Substitutions in a nanobody against a Bacteroidales amidase

Target, N-acetylmuramoyl-L-alanine amidase from Bacteroidales (possibly a single domain of it): MKVLIDNGHGSNTPGKRSPDGQLREYAYTREIAERLVMELRKNGIDAERIVKEEIDVPLAERCRRANEYKASEAVLVSIHCNAAGNGSDWMSARGWEAWTSVGKTKADKLATCLYENAEHCLPGMKIRKDMTDGDQDKENGFYILKHTKCPAVLTENLFQDNKEDVEFLLSEEGKLAIVNLHVWGIMKYLGL

Starting binder, a 126-residue nanobody (VHH): QVQLVESGGGSVQAGGSLRLSCAASGNTSRVYTMGWFRQAPGKEREGVAALQTLFGNTYYADSVKGRFTVSLDNAKNTVYLQMNSLKPEDTALYYCAASSLYSLKRFLGGEGIDYWGQGTQVTVSA

This is the structural model for those sequences.
Amino acid sequence: MKVLIDNGHGSNTPGKRSPDGQLREYAYTREIAERLVMELRKNGIDAERIVKEEIDVPLAERCRRANEYKASEAVLVSIHCNAAGNGSDWMSARGWEAWTSVGKTKADKLATCLYENAEHCLPGMKIRKDMTDGDQDKENGFYILKHTKCPAVLTENLFQDNKEDVEFLLSEEGKLAIVNLHVWGIMKYLGL
Amino acid sequence: QVQLVESGGGSVQAGGSLRLSCAASGNTSRVYTMGWFRQAPGKEREGVAALQTLFGNTYYADSVKGRFTVSLDNAKNTVYLQMNSLKPEDTALYYCAASSLYSLKRFLGGEGIDYWGQGTQVTVSA
Repeated sequence: MKVLIDNGHGSNTPGKRSPDGQLREYAYTREIAERLVMELRKNGIDAERIVKEEIDVPLAERCRRANEYKASEAVLVSIHCNAAGNGSDWMSARGWEAWTSVGKTKADKLATCLYENAEHCLPGMKIRKDMTDGDQDKENGFYILKHTKCPAVLTENLFQDNKEDVEFLLSEEGKLAIVNLHVWGIMKYLGL
Repeated sequence: QVQLVESGGGSVQAGGSLRLSCAASGNTSRVYTMGWFRQAPGKEREGVAALQTLFGNTYYADSVKGRFTVSLDNAKNTVYLQMNSLKPEDTALYYCAASSLYSLKRFLGGEGIDYWGQGTQVTVSA
């Protein structure tokens, strides 16, 4: 099973940063993705980043790269940070969440594994769940999730415009927690 | 840094039982897998049993399945090895080990072990 890590955005993406500029989503997601791939490989899992470029790669090209693998032989996790506003001001929204495409049973299972590990790895942090049913992920029409043939989940790793979330994300403890929840969740999904 | 201290080793006749303990101290926040290795005279060290500290999954060497049980007391940060139906072939120096690895199989293969205990002797007489 191939594990594909999609680190969001690029150095040329406008905004996508904390109000004080200390967290830039493209740089944070690349750091997390590098650590995540390294830990997965250390544990014998065939993993890679699909975007190694510093600049942004269009969503269609990200999907094309992911779709070079047979859908039955790969999974994708897209790494992002959430935002409540436009990046100008600190906002009050906080927490962790994940998204899948509607009707993707294997993607829902992967998201469930990630949610379970997020609760353990992020103690005291808000885990944002769909309140209208028993499904812990949030299904929507994100391009990468819709157009990737393999099971795909997008994780929103806390809010880049919440002060407490950003302080945690930039800390070594926070980076390890985000990496750990992904490693444990992916390994659980794979039955390892 | 983590320190591992084994206890519970000793001599027993074949068919008997022993329980080994391994107390972990220090910063265990990155200890995701713990378990037991053994080394008999003239042999290479081999993995015996391991568990994941977060989820409690276990993995055993074929030679000890059904006879040995590994367990964790989270409150005491202590891993146990219950050894039943002991055989002379189980005679060895038993080591506790801990790792930031997630994979039980790789752990028991001796890969990526971050911390070792001093070892405790188990002797099983015929």

The site is mostly helical. In the starting model, the binder's CDR3 lies against target K42, N43 and G44, with binder Y102 also reaching target N180, V183, W184 and M187. From CDR2, Q52 rests on target W184, and F55 on target N117, H120 and W184. From CDR1, R30 and Y32 meet target L176 and N180, respectively.

All structures and binding effects here are computational predictions, and none is measured. Numbering runs sequentially along each chain and follows no antibody scheme. Each candidate is built on and compared with the parent, the best design up to that point.

1. The S103K variant is a drop, predicted to bind worse than the parent. Binder S103, in CDR3, sits against target N43 and hydrogen-bonds to it through its own backbone. With lysine the model finds no reliable binding arrangement. A long, charged side chain may fit poorly this close to the target, though there are no new contacts to check that against.

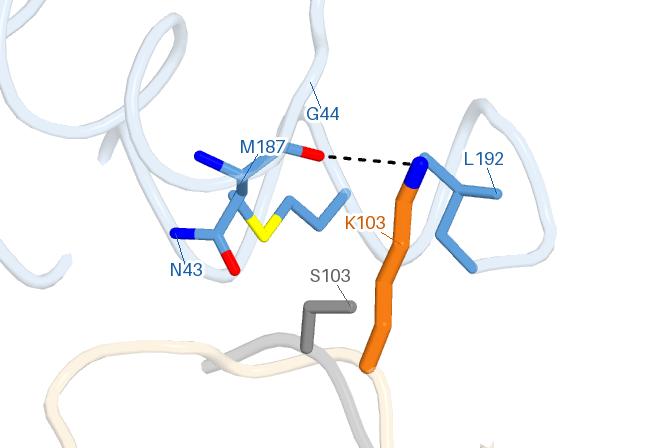
Binder S103K near target N43, G44, M187 and L192, with the old side chain gray, the new one orange and target residues blue. Here and below, any dashes link polar atoms that lie close in one sampled model; the text goes by what most predictions agree on, which may be fewer bonds.

2. The predicted effect of L54R/L101M/Y102A/S103Y is reduced engagement, and the complex cannot be placed with confidence. In the parent, CDR2 residue L54 only grazes target W184, and CDR3 residue L101 rests on target K42. Binder Y102 does much more, packing across the site and hydrogen-bonding to target N180. Cutting it to alanine is a plausible cause, but any of the substitutions could contribute.

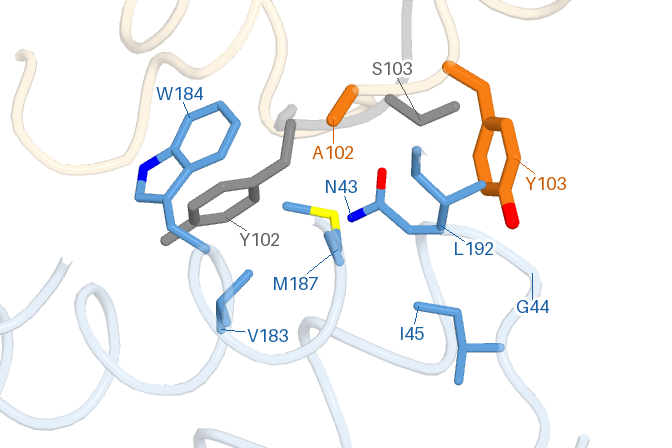
Binder Y102A/S103Y with target N43, V183, W184, M187 and nearby residues.

3. The R30T/F55Y/Y102N/S103G variant is predicted to engage the target less strongly than the parent. It has no dependable pose. The substitutions shorten the binder side chain lying on target L176, add a hydroxyl to the ring beside target H120, shrink the central tyrosine and make CDR3 more flexible. Their effects cannot be separated.

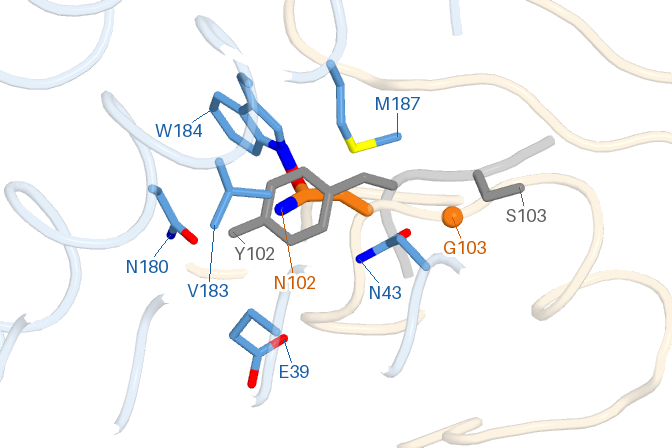
Binder Y102N/S103G with target E39, N43, N180, V183, W184 and M187.

4. Here Q52F lowers predicted binding. Binder Q52 lies against target W184, where an aromatic partner might look attractive, yet the phenylalanine variant does not settle into a convincing complex. A rigid ring may fit this space less well than the slimmer, polar glutamine.

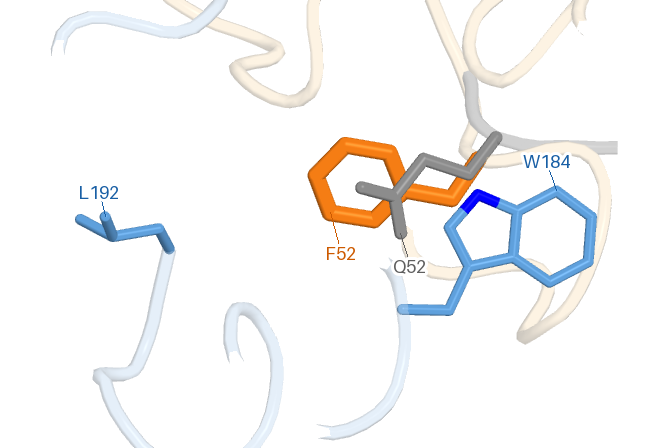
Binder Q52F beside target W184 and L192.

5. My read on Y102T is a probable loss in predicted affinity. The model leaves its placement uncertain. Threonine keeps a hydroxyl but holds it close to the backbone, presumably too far back to reach target N180 or cover V183, W184 and M187 as the tyrosine does.

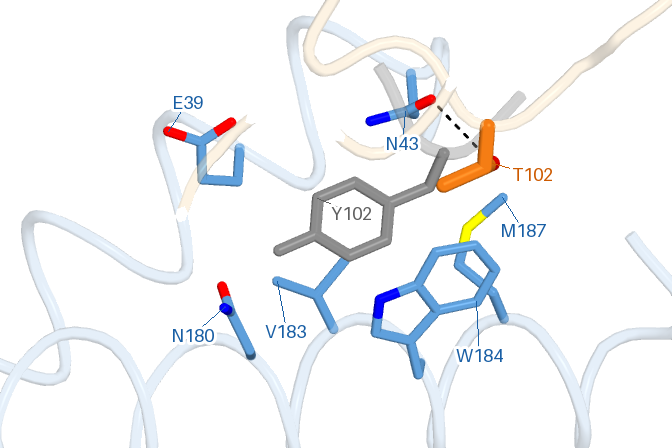
Binder Y102T among target N43, N180, V183, W184 and M187.

6. On a quick pass, Y102S seems to hurt modelled binding. Again no trustworthy pose emerges. Serine is smaller still than threonine, and together these candidates suggest that a polar group at binder position 102 is of little use without length.

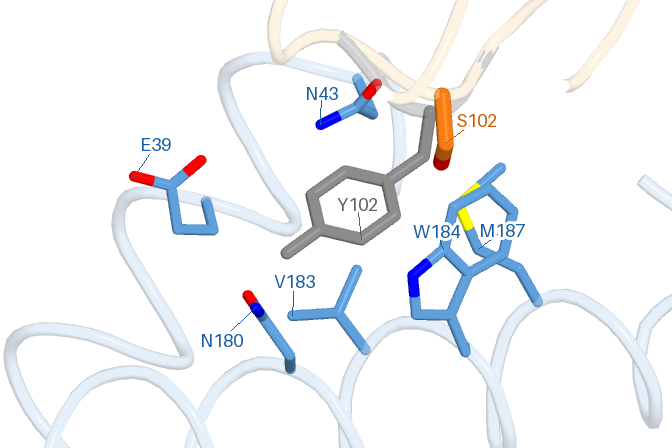
Binder Y102S, laid onto the earlier design's pose, with target N43, N180, V183, W184 and M187.

7. The Y102W variant is a drop, with weaker predicted binding. Tryptophan offers plenty of surface and a hydrogen-bond donor, but the model cannot seat it confidently. Its broad double ring may crowd the space between target N43 and W184, or point its donor away from target N180. Size alone does not appear to be enough.

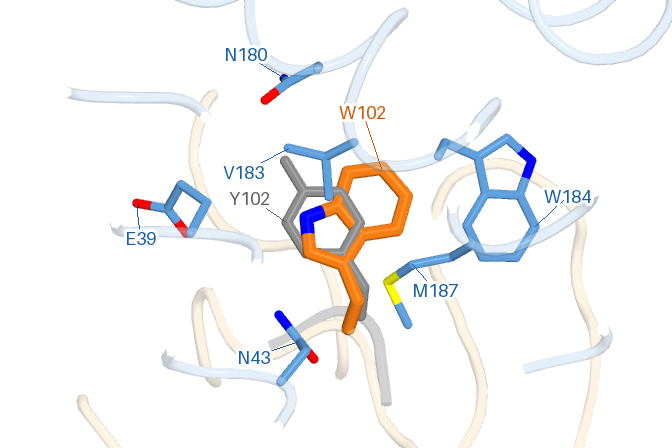
Binder Y102W among target N43, N180, V183, W184 and M187.

8. The predicted effect of Y102K is improved engagement, and this candidate becomes the parent. Like tyrosine, lysine hydrogen-bonds to target N180, packs on V183, W184 and M187, and keeps the backbone hydrogen bond to N43. Its slender hydrocarbon chain and polar tip plausibly supply reach without bulk. The contacts do not explain why it beats tyrosine: packing on target N43 and N180 drops away, and binder R106 loses its hydrogen bond to the N43 backbone.

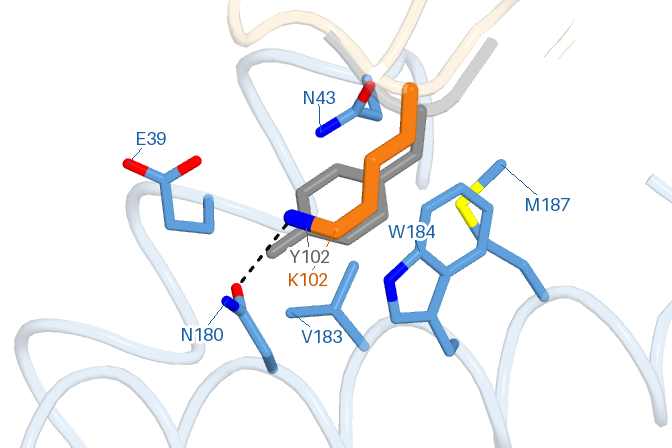
Binder Y102K with target E39, N43, N180, V183, W184 and M187.

9. The R30S/K102F/S103A/R106I variant is predicted to engage the target far less strongly than the parent. No credible arrangement is found. Phenylalanine at binder position 102 has no group that could hydrogen-bond to target N180, which may matter. However, the binder side chains touching target L176, N43 and G44 change too, so the loss cannot be assigned to one position.

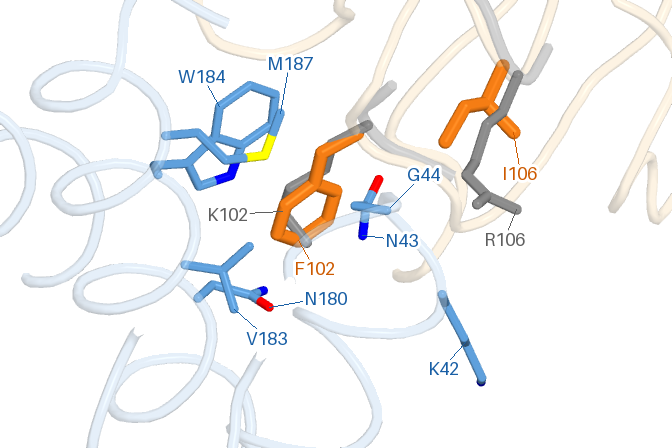
Binder K102F/R106I with target K42, N43, G44, N180, V183, W184 and M187.

10. Here F55W raises predicted binding, and it joins Y102K in the parent. At this CDR2 position, tryptophan retains phenylalanine's packing on target N117, H120 and W184 and adds a hydrogen bond to N117. The indole ring combines a flat packing surface with an NH donor, which likely suits a patch that is part aromatic and part polar.

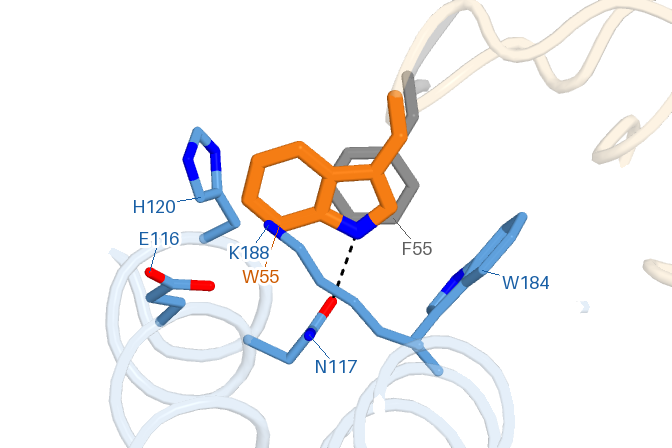
Binder F55W against target E116, N117, H120, W184 and K188.

11. My read on S103N is probably no real difference in computed affinity. Asparagine preserves serine's packing and backbone hydrogen bond with target N43, and adds a side-chain hydrogen bond to that residue's backbone. The new bond may only repay the cost of taking the amide out of water. The parent keeps S103.

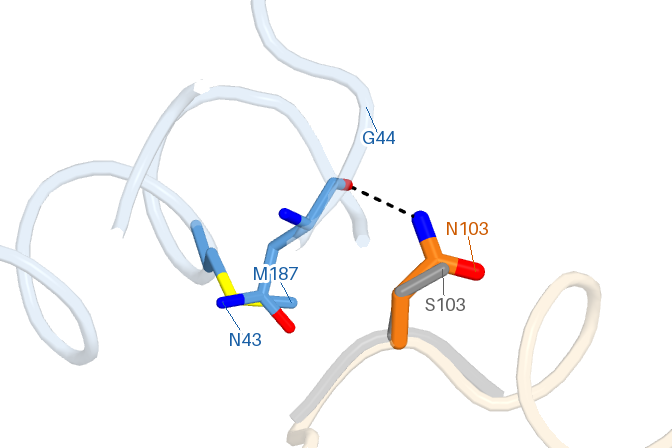
Binder S103N beside target N43, G44 and M187.

12. On a quick pass, G56S/S103N/L104A/R106L seems to help predicted binding, and the whole set enters the parent. Binder N103 makes the same bonds to target N43 as in the previous candidate. Binder L106 still packs on N43 but gives up arginine's contact with target G44, and binder W55 loses its contact with target W184. Binder positions 56 (CDR2) and 104 (CDR3) make no lasting target contact before or after. Since S103N alone is neutral, the gain presumably involves the other substitutions, perhaps through loop shape. The contacts do not account for it.

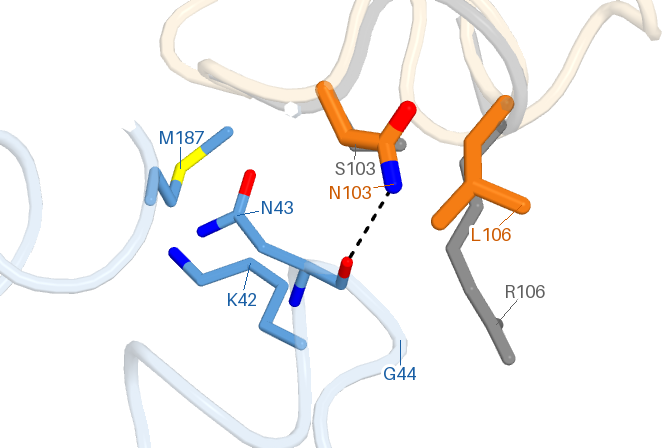
Binder S103N/R106L with target K42, N43, G44 and M187.

13. The N103Y variant is a drop, predicted to bind far worse. Tyrosine keeps the backbone hydrogen bond and packing with target N43 and extends to target M187 and L192, but it loses asparagine's bond to the N43 backbone. That bond is unlikely to be the whole story, because serine does about as well without it. Taken with S103K, the result suggests that binder position 103 accommodates large side chains poorly.

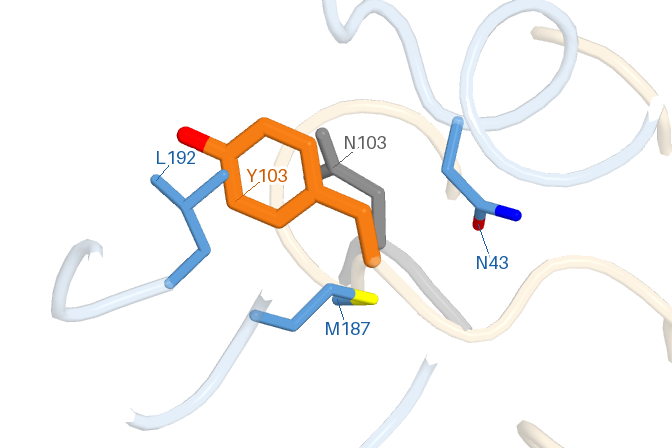
Binder N103Y with target N43, M187 and L192.

14. The predicted effect of Q52W is greatly reduced engagement. Tryptophan packs on target W184 as glutamine does, but the surrounding contacts shift. Binder L54 leaves target H120, and binder W55 loses its packing on target E116 and its hydrogen bond to N117. W55 regains target W184 and binder K102 forms a salt bridge with target E39, without making up the difference. The bulky ring may be pushing CDR2 out of position, consistent with Q52F.

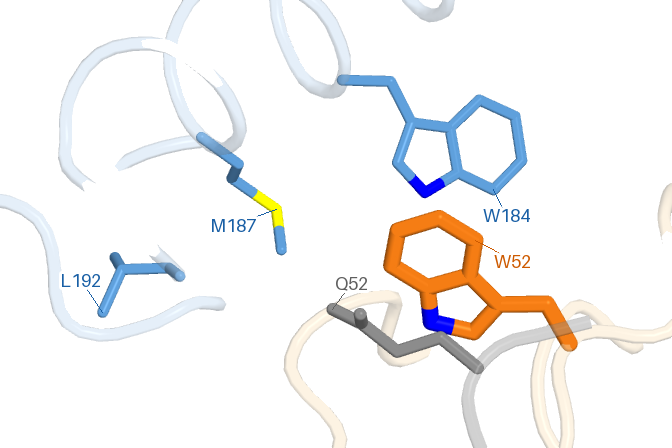
Binder Q52W with target W184, M187 and L192.

15. The Q52K variant is predicted to engage the target less strongly than the parent. Lysine maintains the packing on target W184 and adds a hydrogen bond to the backbone of target L192, so the contacts offer no evident reason for the loss. Partly burying a charge may cost more than that bond returns. Glutamine, compact and neutral, remains the best residue tried at this position.

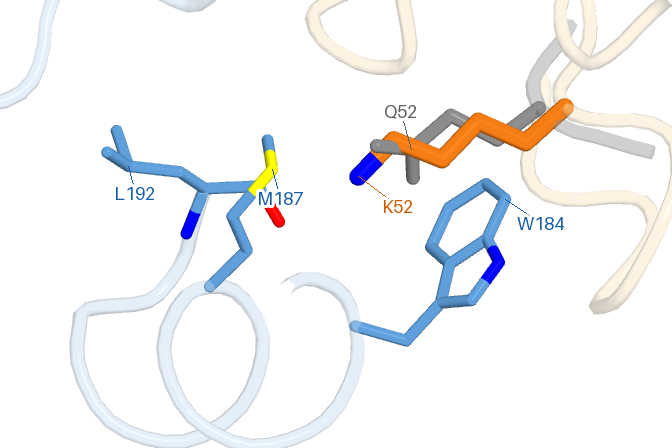
Binder Q52K with target W184, M187 and L192.

16. Here L54F keeps predicted binding steady. Binder L54 packs on target H120 and W184 in the parent, and phenylalanine does the same while also reaching target C121. Salt bridges appear from binder R30 to target E172 and from binder K102 to target E39, and binder W55 trades target E116 for W184. The extra contacts bring no net benefit, so the parent keeps leucine.

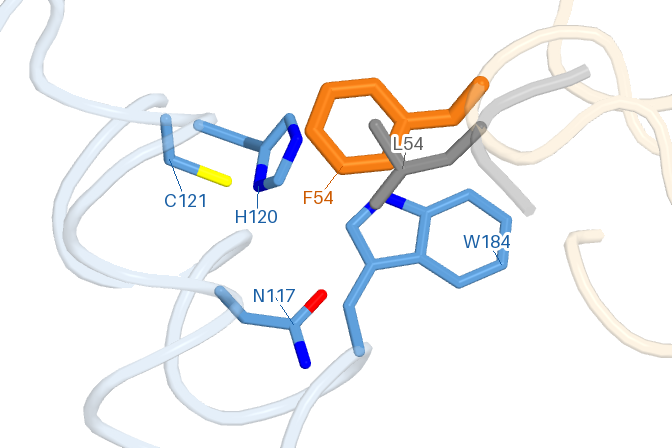
Binder L54F with target N117, H120, C121 and W184.

The best design overall is candidate 12, which carries F55W/G56S/Y102K/S103N/L104A/R106L. It is predicted to bind far better than the starting nanobody, and its interface is modelled with confidence.

Final binder: QVQLVESGGGSVQAGGSLRLSCAASGNTSRVYTMGWFRQAPGKEREGVAALQTLWSNTYYADSVKGRFTVSLDNAKNTVYLQMNSLKPEDTALYYCAASSLKNAKLFLGGEGIDYWGQGTQVTVSA

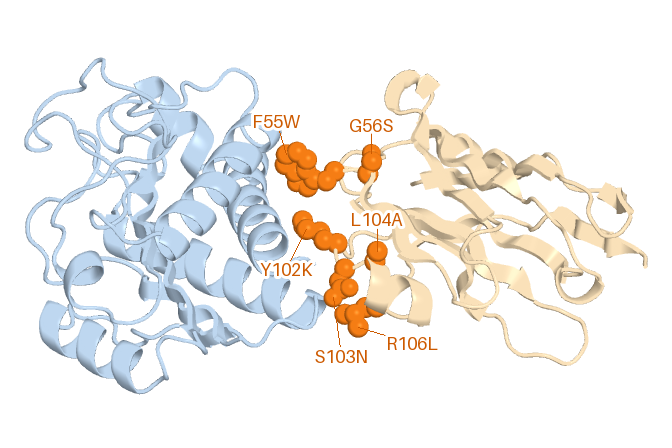
The whole final complex, with the target pale blue, the binder pale orange and side chains that differ from the start as orange spheres.

For this target, the predictions favor a binder that holds N43 with CDR3 and packs around W184 from all three loops. Binder position 102 is central, and does best with a long, slender side chain that lies across target V183, W184 and M187 and hydrogen-bonds to N180. Lysine is preferred, tyrosine is workable, and short residues and tryptophan fare worse. Position 103 suits a small polar residue, serine or asparagine, with its backbone bonded to target N43. Binder L101 and L106 pack alongside, though neither is tested alone.

In CDR2, the models favor tryptophan at position 55, packing on target E116, N117, H120 and K188 and hydrogen-bonding to N117. They favor glutamine at 52 against target W184, and accept either leucine or phenylalanine at 54. In CDR1, binder R30 rests on target L176, while Y32 hydrogen-bonds to target N180 and packs on W184. The predictions argue against aromatic rings or lysine at binder positions 52 and 103, even where these add contacts.